User: The target is a DUF4926 domain-containing protein from Solirubrobacter.

Target sequence: MPPLPREGADVTIVWLGGTEQGVIERLEDGGRAAVVVTEAGEVLRFVLMASADYLTVDRSARLRL

Starting antibody Fv, with heavy (HC) and light (LC) chains each numbered sequentially: VH: QVQLVQSGAEMKKPGASVKVSCKASGYTFTDDDMHWVRQAPGQGLEWMGWINPDLGITNYAQKFQDWVTMTRDTSINTAYMELRLRSDDTAVYYCARIAVDPNGEVSADWGQGTLVTVSS VL: DIQMTQSPSFLSASVGDRVTITCRASQGIRNHLAWYQQKPGKAPKLLIYAASSLQRGVPSRFGGSGSGTEFTLTISSLQPEDFATYYCQQLYRGPYTFGPGTKVEIK

Structure prediction before any mutation:
């Protein structure tokens, strides 16, 4: 079981094409989802997958905690 | 060393299906999505979709949504792309692993390509 | 879907020339752009990721720049082995579309 991420934490968002910095604005579903604001101001929702990775629903991006 | 080895060339008629295999080695097969890309003769690259080999989850380009099925067999580290063929589907079909490491470095490893010829 | 365009579609150049190829996205993709080289009968080879980062083993004469919607690939001094077709690909959101390609031919 990976440790839960925390609200306000700095995270790296990993896309296929590169990385971006972001901040966890809030957690949802008991930490099974994280809402992240990217450095570009985009709001993304990451969901904890069976692989224990947090990914967007379309899997275009994942969090590095 | 990452290798993606694809099945051999196919000759088909419109209405038939083709199933192209892509056997992976040199990395943990379930760690990275497998992408399928095609290239018609003399034309550019066209992204078809990906499969996550761990969960079997797929994402297809809308053009292929009702025509392609991507699967995998994790026991033999092999991904499959099955396509119901029409006359304009003649192309070289590639599998590709596109991966991002923990430092944000992107790598791309491609199969050798599989020519599928559709003739009536 | 994010559409990618490239210009020029083809160019004719001599060994030693500086070559610039542009790629444009229909919407912002930040720096999530890759450049590939493809020679006839071969699979594409990744040259540049994250718009400007050279893949390991790629000669330093290749350079990439841009962000948002407009990107360039530059070959500072064209070599005989650089005659090929070059593709951009956006890696920001699926479908991960390619540009139509730029063929670089010997003059």
């Amino acid at each position: 079981m990976p440790p839960l991420p925390r609200e306000g934490a700095d995270v790296t968002i990993v896309w296929l094409g590169g990385t971006e910095q972001g901040v966890i604005e809030r957690l949802e579903d008991g930490g099974r989802a994280a809402v992240v604001v990217t450095e570009a101001g985009e709001v993304l929702r990451f969901v904890l997958m069976a692989s224990a990775d947090y990914l967007t629903v379309d899997r275009s991006a994942r969090l590095r905690l | 060393q990452v290798q993606l080895v694809q099945s051999g060339a196919e000759m088909k008629k419109p209405g038939a299906s083709v199933k192209v295999s892509c056997k992976a080695s040199g990395y943990t097969f379930t760690d990275d999505d497998m992408h399928w890309v095609r290239q018609a003769p003399g034309q550019g690259l066209e992204w078809m979709g990906w499969i996550n080999p761990d969960l079997g989850i797929t994402n297809y380009a809308q053009k292929f949504q009702d025509w392609v099925t991507m699967t995998r067999d994790t026991s033999i580290n092999t991904a499959y792309m099955e396509l119901r063929l029409r006359s304009d589907d003649t192309a070289v079909y590639y599998c590709a692993r596109i991966a991002v490491d923990p430092n944000g470095e992107v790598s791309a490893d491609w199969g050798q390509g599989t020519l599928v010829t559709v003739s009536s | 879907d994010i559409q990618m365009t490239q210009s020029p579609s083809f160019l004719s150049a001599s060994v030693g020339d500086r070559v610039t190829i542009t790629c444009r996205a229909s919407q912002g993709i930040r720096n999530h752009l890759a450049w590939y080289q493809q020679k006839p009968g071969k699979a594409p080879k990744l040259l540049i990721y994250a718009a400007s980062s050279l893949q390991r083993g790629v000669p330093s004469r290749f350079g990439g720049s841009g962000s948002g919607t407009e990107f360039t690939l530059t070959i500072s001094s064209l070599q005989p082995e650089d005659f090929a077709t070059y593709y951009c690909q956006q890696l920001y959101r699926g479908p991960y579309t390619f540009g139509p390609g730029t063929k670089v031919e010997i003059k």

Advisor: All structures and outcomes here are computed predictions, with no binding measurements behind them.

User: What does LC N31D do?

Advisor: It leaves the score about where it was. The mutation replaces a neutral amide in CDR-L1 with a negatively charged group of similar size. Neither version has a reliable placement on the target, so there are no contacts to compare. The starting design remains the parent, the best design so far.

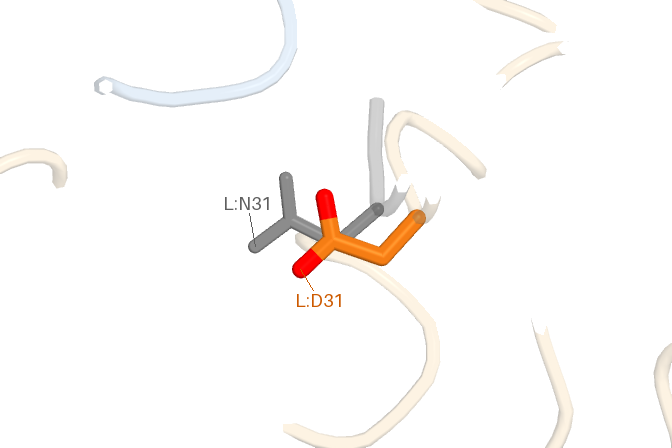
LC N31D, with the old side chain gray and the new one orange; target residues, blue in close-ups, are too distant to appear here. Dashes in these pictures mark polar contacts in a single prediction; a bond that most other predictions lack is treated as absent in the text.

User: What about HC V100S?

Advisor: This candidate is roughly level with the parent. A branched hydrophobic side chain in CDR-H3 becomes small and polar, but the antibody's position on the target is uncertain both before and after. The valine stays.

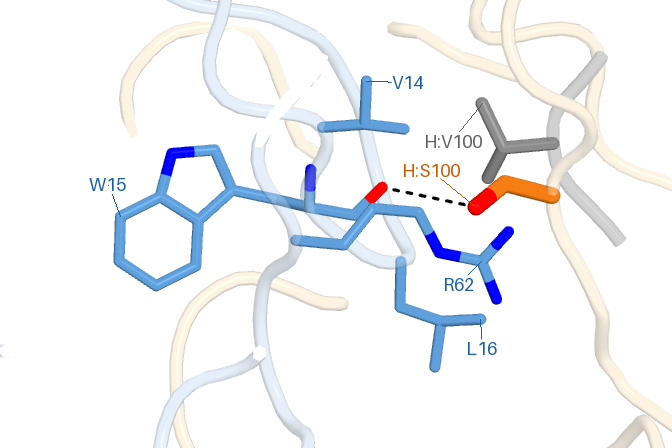
HC V100S, with target V14, W15, L16 and R62.

User: How does LC L91Y fare?

Advisor: It is inferior by the score. Tyrosine puts a larger, aromatic side chain into CDR-L3. With no dependable pose for either design, contacts cannot explain the drop, and the parent keeps its leucine.

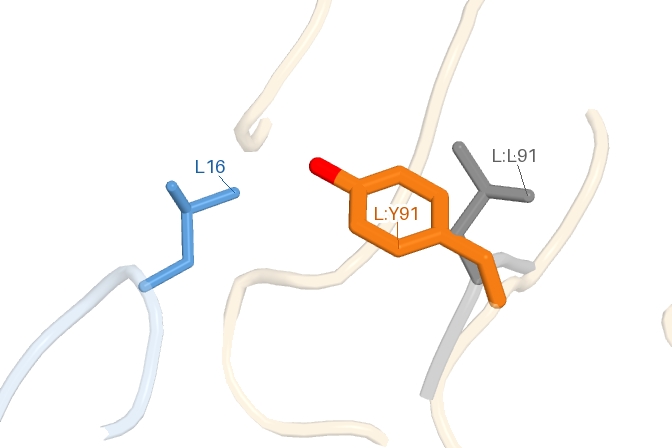
LC L91Y beside target L16, with the old binder laid onto the new pose.

User: What happens with LC H32Y and LC G94P together?

Advisor: The pair is superior by the score, and a well-defined complex now emerges. In CDR-L1, LC Y32 lies against target W15, G17 and G18, and forms hydrogen bonds to target W15 and the backbone of target T19. In CDR-L3, LC P94 rests on target S60.

Glycines leave the target's backbone exposed, which plausibly suits a flat ring tipped with a hydroxyl, while proline may stiffen its own loop. The mutations arrive together, so neither can be given the credit alone. Both pass into the new parent.

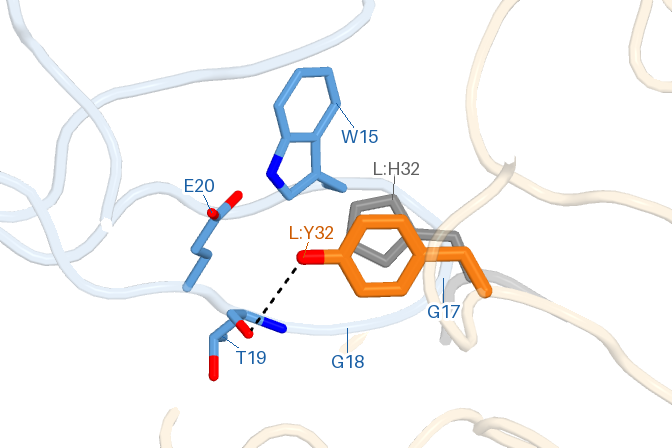
LC H32Y, with target W15, G17, G18, T19 and E20.

User: And LC Y92L on that parent?

Advisor: By the score, leucine is inferior. The parent's LC Y92, in CDR-L3, sits against target W15 and hydrogen-bonds to target E42, whereas the candidate has no trustworthy pose. Leucine removes both the ring and the hydroxyl, so this comparison cannot tell which loss matters. The mutation is dropped.

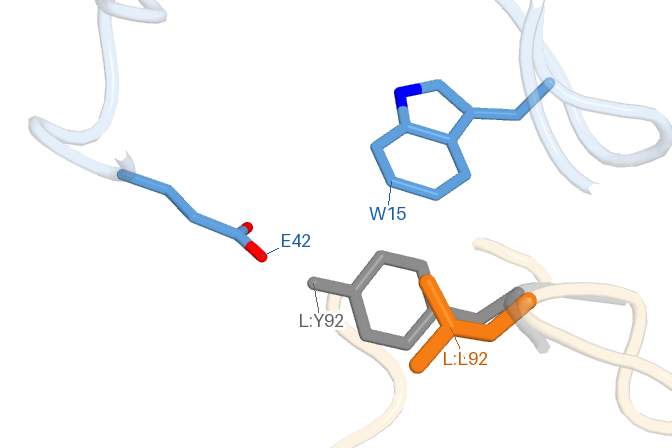
LC Y92L, with target W15 and E42.

User: What is the effect of LC R93L, next door?

Advisor: The score is essentially unchanged. LC R93 leans on target W15 and forms a salt bridge with target E42, while leucine only grazes target W15, D58 and S60. Elsewhere, HC P102 gains contact with target R64, and LC R30 loses its packing against target E20. The arginine's salt bridge seems dispensable in this parent, or else the other shifts offset its loss. LC R93 stays.

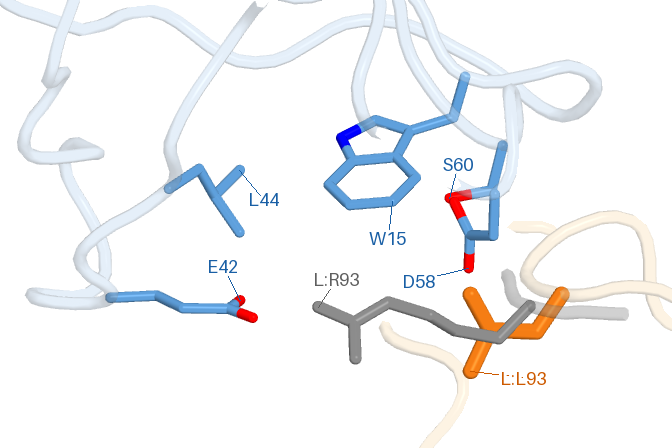
LC R93L, with target W15, E42, L44, D58 and S60.

User: How does LC Y92F compare?

Advisor: This candidate is superior by the score and becomes the parent. Phenylalanine keeps the packing against target W15 but gives up the hydrogen bond to target E42, and HC P102 picks up contact with target R64.

Read alongside LC Y92L, this suggests that the ring is the useful part. A hydroxyl must shed water to make a hydrogen bond at an interface, and the bond may not repay that cost here.

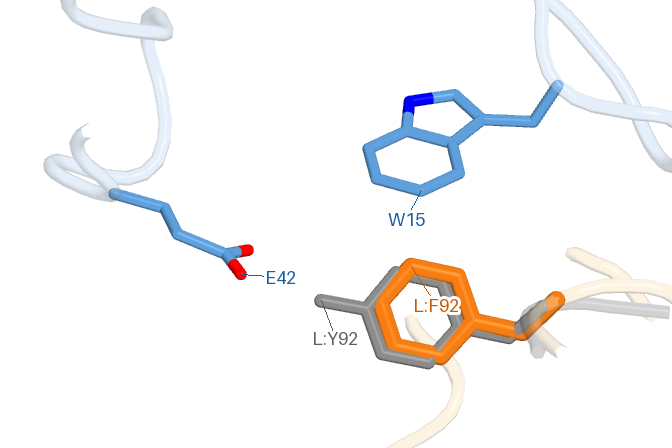
LC Y92F, with target W15 and E42.

User: What comes of HC G104D?

Advisor: It scores about the same as the parent. The CDR-H3 glycine only brushes target G18 and T19. Aspartate packs against and hydrogen-bonds to target T19, and forms a salt bridge with target R64. However, HC V100 loses contact with target G18, and HC P102 with target R64. Those losses, along with the cost of stripping water from a charge, may cancel the gains. The glycine is retained.

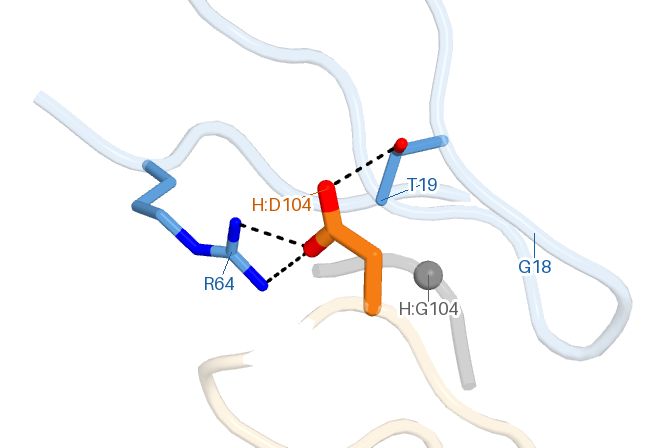
HC G104D, with target G18, T19 and R64.

User: What about HC V100L?

Advisor: The score marks it as far superior, making it the new parent. Valine at this CDR-H3 position touches target L16 and G18. Leucine packs only against target G18, and the packing of HC P102 on target R64 is lost too, so the contacts do not explain the large gain. The longer side chain may fit the surface at the glycine better, but that is conjecture.

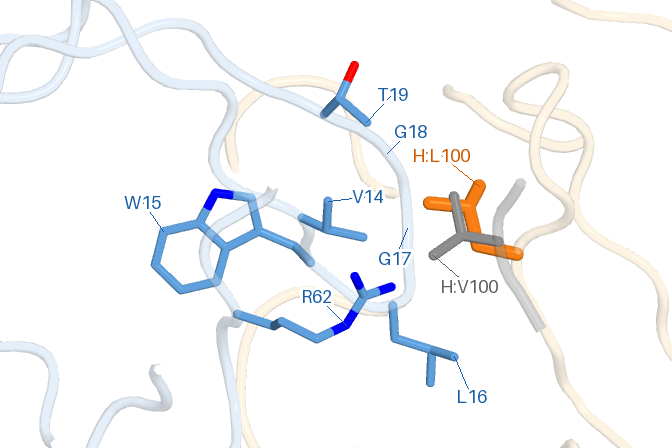
HC V100L, with target V14 through T19 and R62.

User: How does HC P102D turn out?

Advisor: There is no clear change in the score. Proline in CDR-H3 is only just within reach of target R64, and so is the aspartate that replaces it. No salt bridge appears, so placing an opposite charge nearby is evidently not enough here. The parent stands.

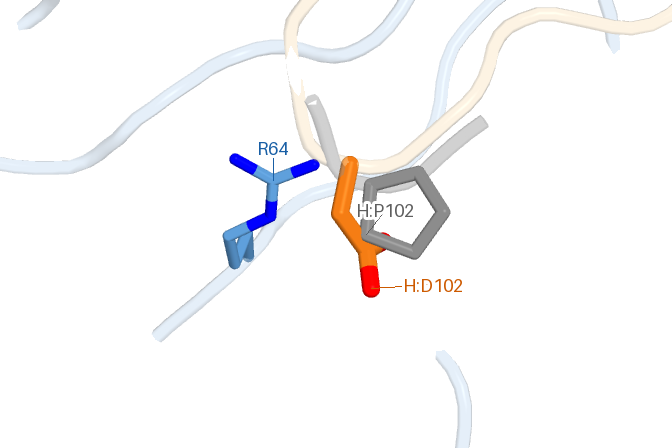
HC P102D, with target R64.

User: What does LC F92V do?

Advisor: Valine is far inferior by the score. It still touches target W15, as phenylalanine does, but its neighbours suffer. LC R93 loses both its packing on target W15 and its salt bridge with target E42, and LC R30 loses contact with target A40. The ring may help organize this part of the interface, which also fits the result for leucine. LC F92 is kept.

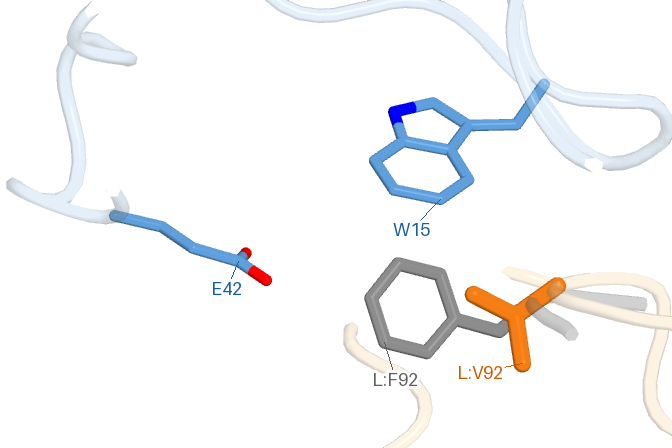
LC F92V, with target W15 and E42.

User: And LC Y32I combined with LC Y96T?

Advisor: Together they are inferior by a wide margin on the score. In the parent, LC Y32 covers target W15, G17 and G18 and hydrogen-bonds to the backbone of target T19, while LC Y96 in CDR-L3 meets target L16. With smaller, branched side chains in both places, the pose becomes uncertain. Lost aromatic surface is a likely cause, though the effect cannot be assigned to either mutation. Neither is carried forward.

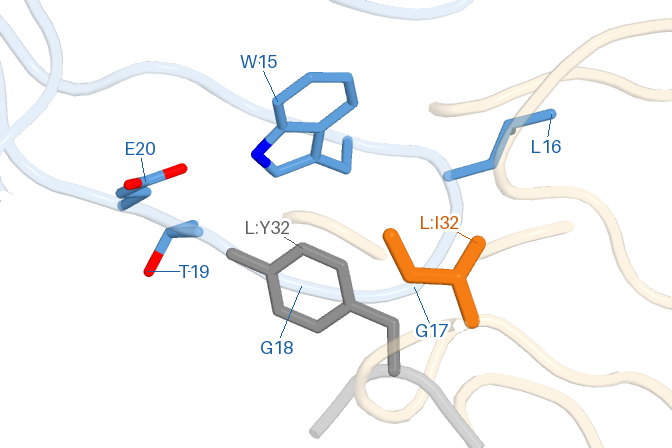
LC Y32I, with target W15 through E20.

User: How does HC I98T do?

Advisor: It comes out inferior by the score, so isoleucine stays. Both side chains at this CDR-H3 position contact target L16, so the contacts alone do not account for the difference. Threonine is smaller and more polar, and is probably a poorer partner for a hydrophobic leucine.

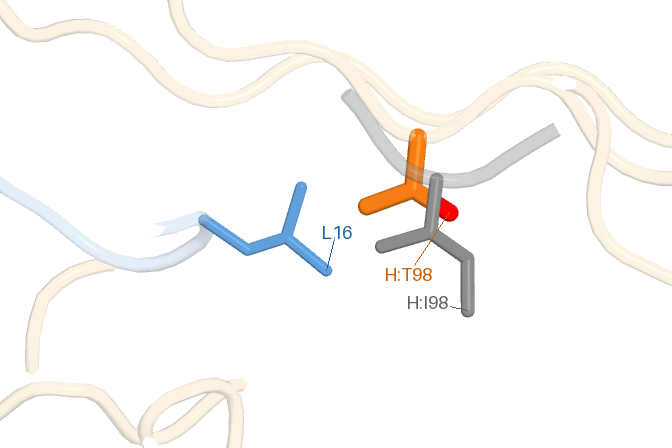
HC I98T, with target L16.

User: What happens with LC Y32E plus LC F92V?

Advisor: By the score, this candidate is far inferior, and it is set aside. Both rings that meet target W15 in the parent are gone, and the antibody can no longer be placed with confidence. LC F92V is already very damaging alone, so the share due to LC Y32E is unknown. Glutamate could be a poor match for a patch near the acidic target E20.

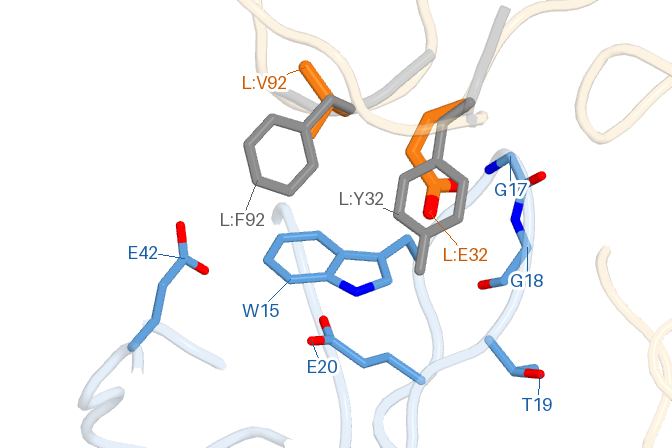
LC Y32E and LC F92V, with target W15, G17, G18, T19, E20 and E42.

User: What about LC L91W?

Advisor: Tryptophan proves far inferior by the score. The parent's LC L91 nestles against target L16 and G17, and its backbone hydrogen-bonds to that of target G17. The candidate has no reliable pose, perhaps because the bulky ring prevents such a close approach. Tyrosine's earlier result points the same way, although that parent had no defined pose. Leucine is retained.

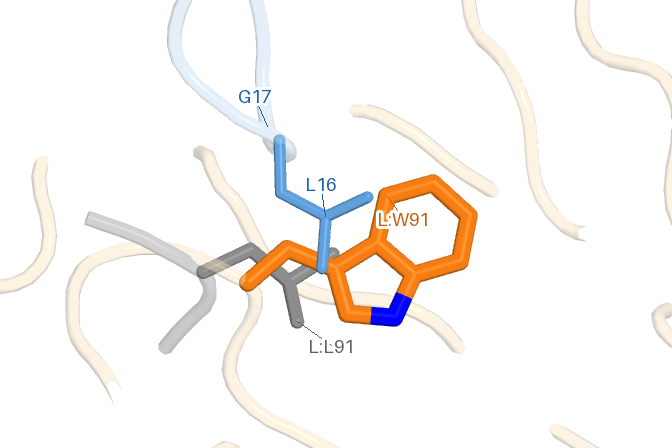
LC L91W, with target L16 and G17.

User: And LC L91A?

Advisor: Alanine is also far inferior by the score and is not adopted. It preserves the contact with target L16 and the backbone hydrogen bond, but no longer packs against target G17. HC V106 loses target G17 as well, and LC R30 loses target A40, while HC N52 gains contact with target R59. Since both larger and smaller replacements do worse, the site appears to need roughly leucine's size and shape.

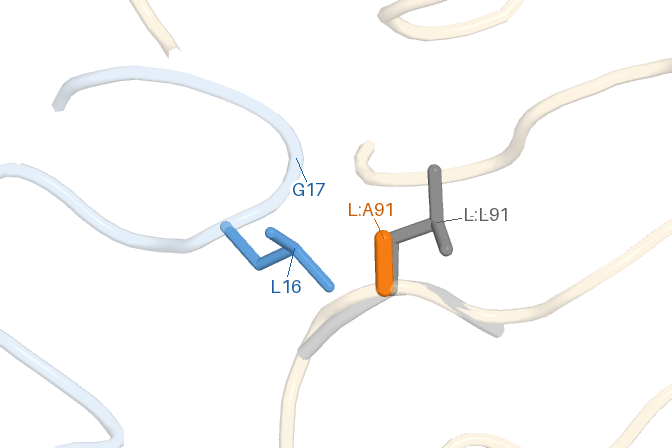
LC L91A, with target L16 and G17.

User: Which design is best overall?

Advisor: It is the parent carrying LC H32Y, LC Y92F, LC G94P and HC V100L. It is far superior to the starting design by the score, and its interface is predicted with confidence.

Its sequence: VH: QVQLVQSGAEMKKPGASVKVSCKASGYTFTDDDMHWVRQAPGQGLEWMGWINPDLGITNYAQKFQDWVTMTRDTSINTAYMELRLRSDDTAVYYCARIALDPNGEVSADWGQGTLVTVSS VL: DIQMTQSPSFLSASVGDRVTITCRASQGIRNYLAWYQQKPGKAPKLLIYAASSLQRGVPSRFGGSGSGTEFTLTISSLQPEDFATYYCQQLFRPPYTFGPGTKVEIK

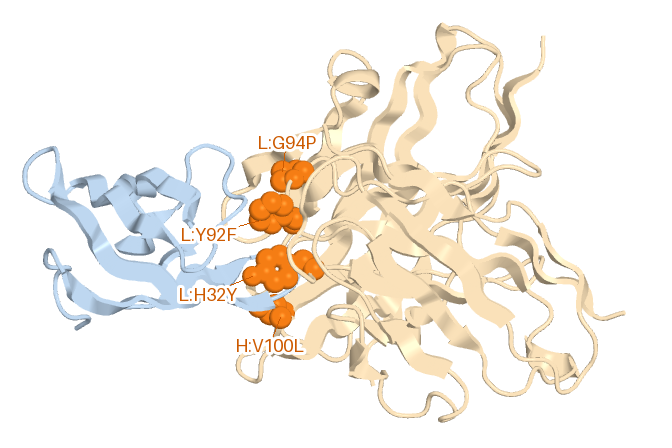
The whole final complex, with the target pale blue, the binder pale orange and the side chains that differ from the start as orange spheres.

User: What does this target want from a binder?

Advisor: The predictions favor close hydrophobic and aromatic packing around the target stretch from W15 to T19. Target W15 is best met by rings: phenylalanine at LC 92 and tyrosine at LC 32, though the latter is only ever changed alongside another position. Target L16, G17 and G18 suit medium-sized aliphatic side chains, namely leucine at LC 91 and HC 100 and isoleucine at HC 98, supported by LC Y96 and HC V106. Hydrogen bonds from LC L91 and LC Y32 to the target's backbone complete this core.

Around it, LC P94 meets target S60, and HC W50 and HC I57 lie against target R59. LC R30 forms salt bridges with target E20 and E42, and LC R93 with target E42. Charge pairing seems to offer less, since removing the bridge at LC 93 or adding one at HC 104 changes little.

The predictions disfavor replacing the ring at LC 92 with an aliphatic side chain, making LC 91 much larger or smaller, putting polar threonine at HC 98, and removing the rings at LC 32 and LC 96 together.